# Fitting a nanobody to a TonB C-terminal domain

An exposed β-strand poses a double chemical problem: its backbone needs hydrogen-bond partners, while the nonpolar side chains around it need a complementary surface. Such a site, bordered by a helix and arginine-bearing loops, occurs on the target, a TonB C-terminal domain-containing protein from an unclassified Phenylobacterium.

Target sequence: MHTFLPQRTRAQQVRGEGTIECDVAAGGRLQNCAITDETPGGYGFGEAAMKLQSGRILDMARSKARPGQRVSMTAMFFPPYPAR

Starting nanobody: EVQLVESGGGLVQAGDSLRLSCTASGRISSSYAIAWFRQAPGKEREFVSVIRWSGDSTDYADSVRGRFSISADSAKNTVYLQMNSLKPEDTAVYYCAVSRPLPEGYSILIDGNMHWGQGTQVTVSS

Numbering is sequential along each chain and follows no antibody scheme. All structures and binding effects are computed rather than measured, and may be mistaken.

Initially, the binder's CDR3 loop runs along the strand, pairing the backbones of Ser107, Leu109 and Asp111 with target Phe78, Met76 and Thr74.

## Design 1: V50S + R100G

The changes modeled here are V50S + R100G, and they appear to impair binding. Beforehand, binder Val50 in CDR2 rests against target Phe78, while binder Arg100 has no stable contact. Serine may remove useful nonpolar surface, but the variant cannot be placed reliably, so the cause is uncertain.

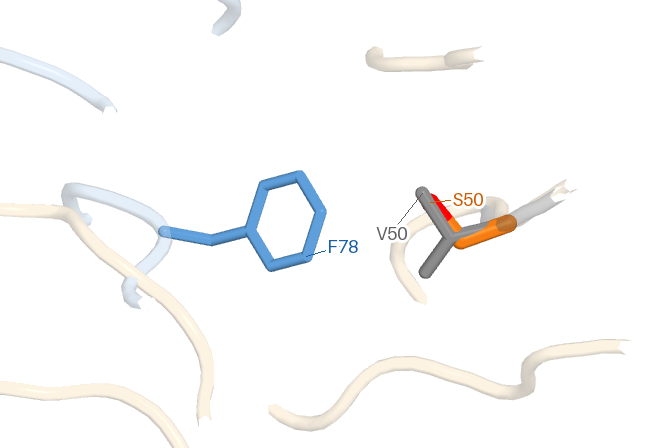
V50S near target Phe78, overlaid on the earlier pose, with the old side chain gray, the new one orange and target residues blue. Throughout, dashed lines are the polar contacts of just the one model drawn; only those that persist from model to model count as bonds in the text.

## Design 2: G105M + I110E

The binder bearing G105M + I110E is predicted to underperform the starting design. Binder Gly105 originally grazes target Pro80, and binder Ile110 lies against target Gln53. Lost flexibility or a charge at a packing position could be responsible, though no dependable pose is available to tell.

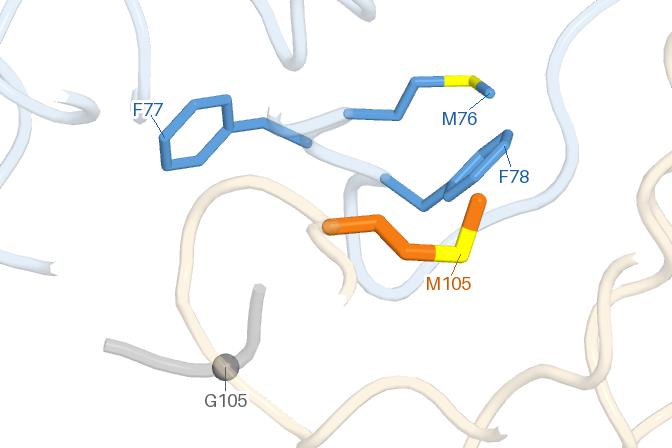
G105M overlaid on the earlier pose, with target Met76, Phe77 and Phe78.

## Design 3: D56Y + P103T

If D56Y + P103T is introduced, binding is expected to stay about the same. Binder position 56 loses a faint contact with target Pro82. Binder Pro103 packs against target Phe4, whereas threonine only brushes Thr3 and Phe4. Neither original side chain seems essential, and the starting design is retained.

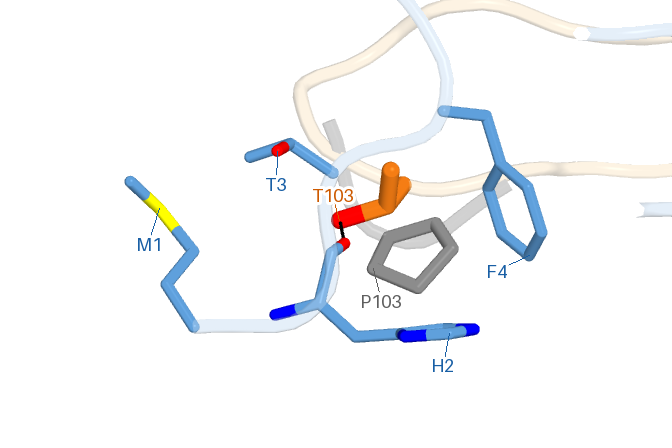
P103T beside target Met1 through Phe4.

## Design 4: I108V + N113D

In a word, the prediction for I108V + N113D is better. Binder Val108, one carbon smaller than isoleucine, keeps the same hydrophobic partners, target Leu52, Ala75 and Phe77. Binder position 113 exchanges packing against target Ser63 for a slight touch on Leu58. Binder Leu109 gains contact with target Phe78, while binder Asp111 stops packing against target Thr74. The loop may seat more comfortably, but neither change can be credited alone. Both are carried forward.

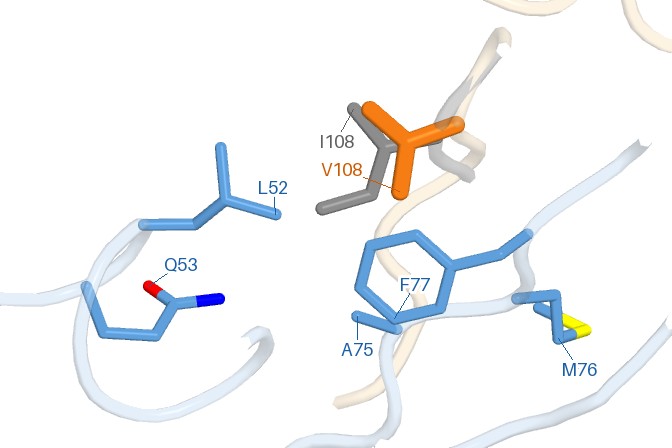
I108V among target Leu52, Ala75 and Phe77.

## Design 5: E104R + S107R

With E104R + S107R, the modeled binder binds more weakly than the best design so far. Binder position 104 leaves target Thr3 and Arg10 for His2. Binder Arg107 keeps the backbone bond to target Phe78 and reaches Tyr81, but contacts from other binder residues to target Phe4, Phe78 and Pro82 disappear. Two long cationic side chains may unsettle the surrounding packing.

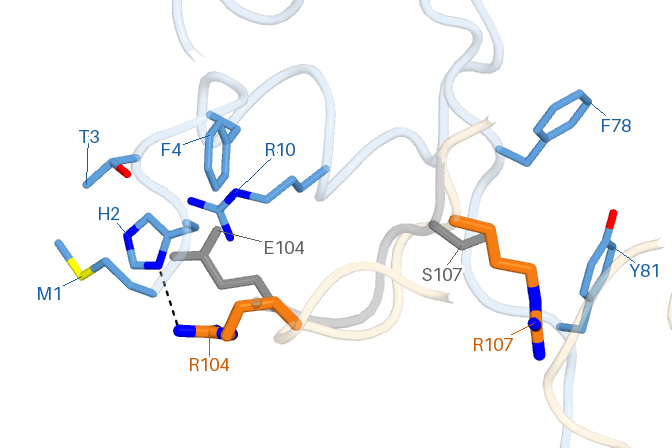
E104R + S107R with target His2, Thr3, Arg10, Phe78 and Tyr81.

## Design 6: E104R + G112I

E104R + G112I leaves the nanobody a stronger predicted binder. Binder Arg104 retains target Thr3 but loses Arg10. Binder Ile112 packs against target Met73, which glycine hardly reached, and binder Asp111 gains contacts with target Met73 and Thr74, including a hydrogen bond. Since E104R also occurs in the weaker Design 5, the added nonpolar side chain at 112 is the likelier source of the gain. Both changes are kept.

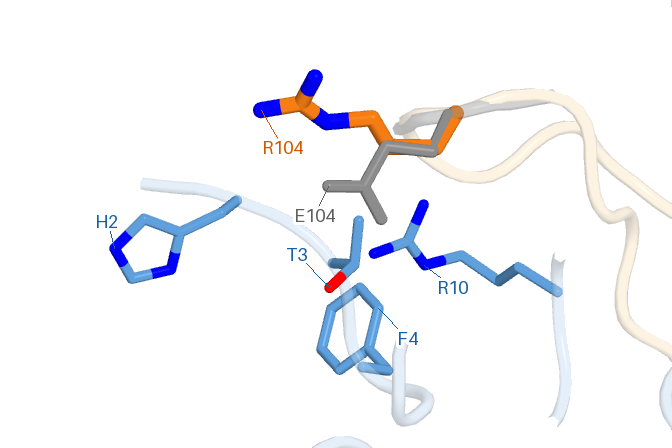
E104R near target Thr3 and Arg10.

## Design 7: D56P + L109F

Modeling D56P + L109F suggests that binding is unaffected. Binder Pro56 only skims target Pro82. Binder Phe109 preserves leucine's backbone bond to target Met76 and its packing against Phe78, while giving up packing against Met76. A second large hydrophobic residue thus seems acceptable here, but the pair is not adopted.

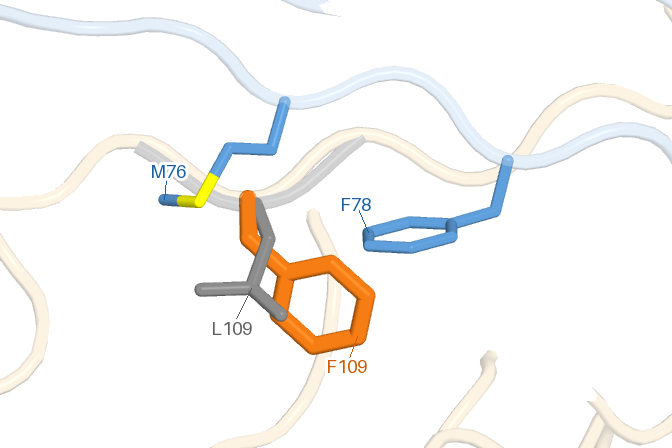
L109F with target Met76 and Phe78.

## Design 8: Y106I + S107N

The binder bearing Y106I + S107N outperforms the best design so far by a large predicted margin. The pose shifts, and binder Ile106 lies against target Met1 and His2, whereas tyrosine contacted Leu5. Binder Asn107 keeps serine's backbone pairing with target Phe78, packs against that residue, and adds hydrogen bonds to the backbone of Phe78 and Pro80.

An amide reaches farther than a serine hydroxyl and can both donate and accept hydrogen bonds, which plausibly suits the exposed backbone where the strand ends. The two changes are not separated here, and both are carried forward.

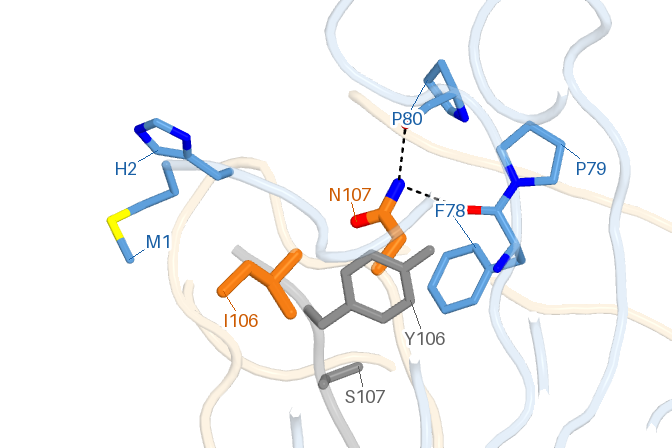
Y106I + S107N with target Met1, His2, Phe78 and Pro80, the old binder overlaid on the new pose.

## Design 9: D56F + T58A

If D56F + T58A is introduced, binding is expected to weaken. Binder position 56 has no persistent target contact before or after, and alanine at 58 loses only threonine's light touch on target Pro79. These contacts do not explain the decline.

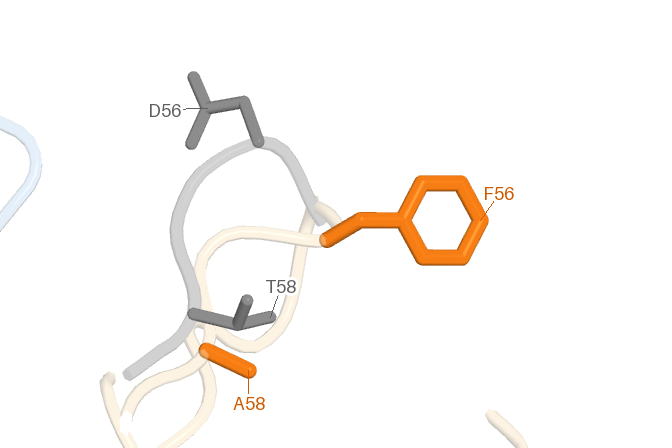
D56F + T58A, with no target residue near enough to draw.

## Design 10: L109V + D111E

The predicted verdict on L109V + D111E is far worse. Both binder positions keep their backbone pairing, but Val109 no longer reaches target Phe78, and Glu111 loses aspartate's packing and extra hydrogen bond at target Thr74. Although chemically conservative, one replacement may be too short and the other too long.

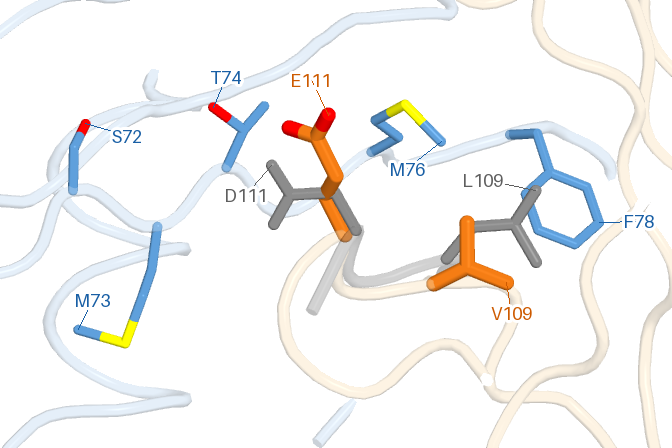
L109V + D111E along target Thr74, Met76 and Phe78.

## Design 11: V108F + I110L

With V108F + I110L, computed binding is weaker than for the best design so far. Binder Phe108 retains target Leu52 and Phe77 but loses Ala75. Binder Leu110 keeps target Ala75 while moving from Leu52 and Gln53 to Arg56 and Met73. Both remain hydrophobic, suggesting that shape matters between the target's helix and strand.

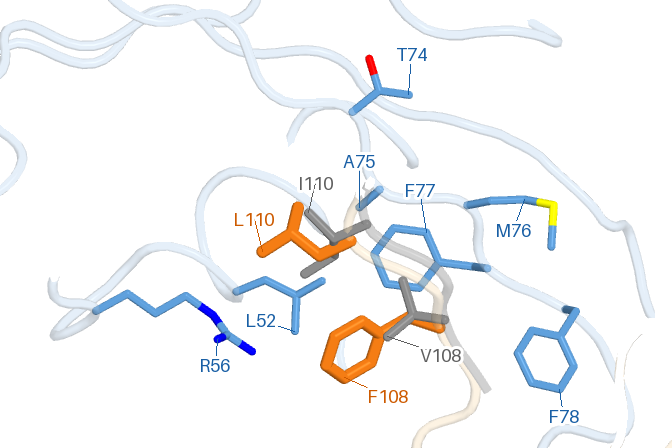
V108F + I110L with target Leu52, Arg56, Ala75 and Phe77.

## Design 12: D56R + I106N

D56R + I106N leaves the nanobody a much weaker predicted binder. Binder position 56 still makes no steady contact, while Asn106 loses isoleucine's packing against target Met1 and His2. That loss is the most visible explanation, although added positive charge may also be unfavorable near an arginine-bearing site.

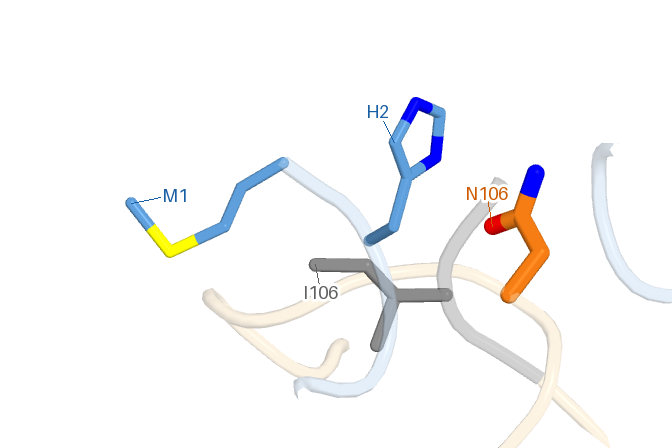
I106N beside target Met1 and His2.

## Design 13: P103Y + I110V

When P103Y + I110V is modeled, binding appears impaired. Binder Tyr103 gains packing against target Phe4 and Leu52, where proline merely grazed Met1. Binder Val110 keeps target Gln53 and Ala75 but loses Leu52, and the salt bridge from binder Asp62 to target Arg15 disappears. The new aromatic contacts apparently do not compensate.

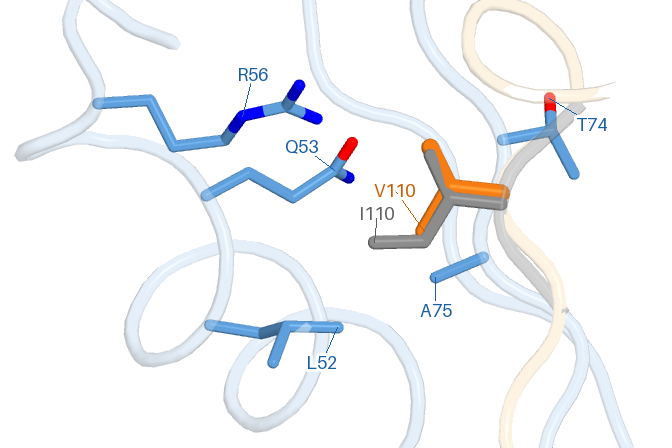
I110V with target Leu52, Gln53 and Ala75.

## Design 14: G105I + N107V

The binder bearing G105I + N107V falls below the best design so far in predicted binding. In a shifted pose, binder Ile105 meets target Tyr81, replacing glycine's faint contacts with His2 and Pro82. Binder Val107 moves to target Leu52, Ala75 and Phe77, losing asparagine's hydrogen bonds. The extra nonpolar surface may draw the loop out of register.

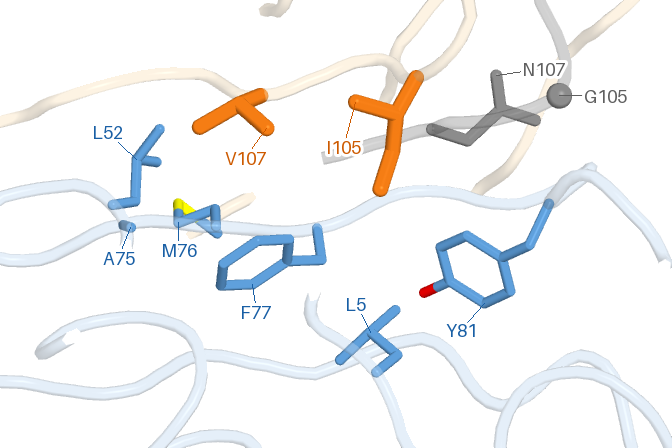
G105I + N107V with target Leu52, Ala75, Phe77 and Tyr81, the old binder overlaid on the new pose.

## Design 15: L109G + D113Q

If L109G + D113Q is introduced, binding is expected to weaken greatly. Binder Gly109 loses the backbone bond to target Met76 and the packing against Met76 and Phe78. Neutral Gln113 gives up the salt bridge that binder Asp113 by now makes with target Arg56, only grazing Ser72. The pose shifts, consistent with the removal of anchoring contacts.

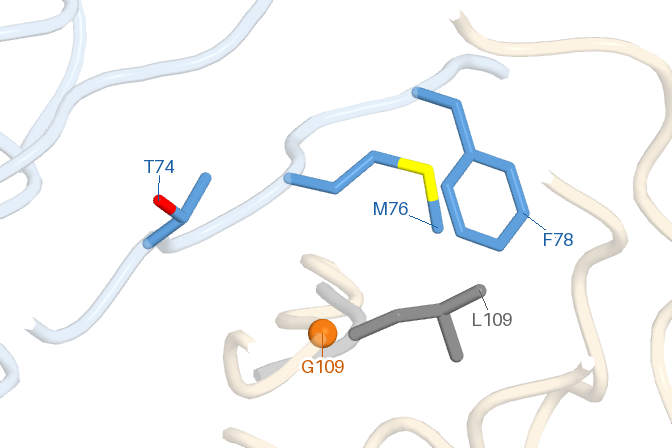
L109G opposite target Thr74, Met76 and Phe78.

## Design 16: T58L + N107W

In brief, T58L + N107W is predicted to be far worse. Binder Leu58 loses a marginal contact with target Pro79. Binder Trp107 still pairs with and packs against target Phe78, but lacks asparagine's additional bonds to the Phe78 and Pro80 backbone. Bulk seems a poor substitute for these bonds, though position 58 may contribute.

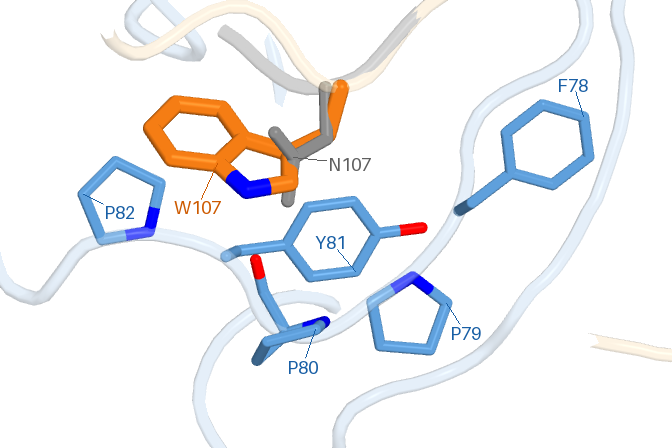
N107W beside target Phe78 through Pro82.

## The resulting binder

Design 8 is the best overall, with far better predicted binding than the start. It carries E104R + Y106I + S107N + I108V + G112I + N113D.

Final sequence: EVQLVESGGGLVQAGDSLRLSCTASGRISSSYAIAWFRQAPGKEREFVSVIRWSGDSTDYADSVRGRFSISADSAKNTVYLQMNSLKPEDTAVYYCAVSRPLPRGINVLIDIDMHWGQGTQVTVSS

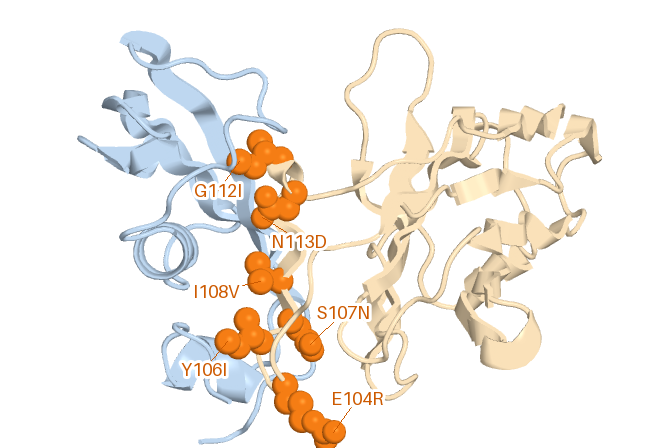
The final complex, with the target pale blue, the binder pale orange and side chains that differ from the start as orange spheres.

## What this target wants from a binder

The predictions favor a CDR3 that pairs through positions 107, 109 and 111 with the backbone of target Phe78, Met76 and Thr74. Because changes come in pairs, individual preferences are inferences. Short polar side chains, Asn107 and Asp111, add further hydrogen bonds, while position 109 suits leucine or phenylalanine, both large enough to reach target Phe78.

Around this pairing, the models favor branched aliphatic residues in the binder: Ile106 against target Met1 and His2, Val108 and Ile110 against target Leu52 and Ala75, and Ile112 against target Met73. Binder Val50 also covers target Phe78. Acidic residues complement the borders, with binder Asp59 and Asp62 meeting target Arg15, and binder Asp113 meeting target Arg56.

The predictions disfavor designs that put a small polar residue at 106, replace the amide at 107, enlarge 108, alter Ile110, shorten 109 or lengthen 111. Changes at binder position 56 show no predicted benefit.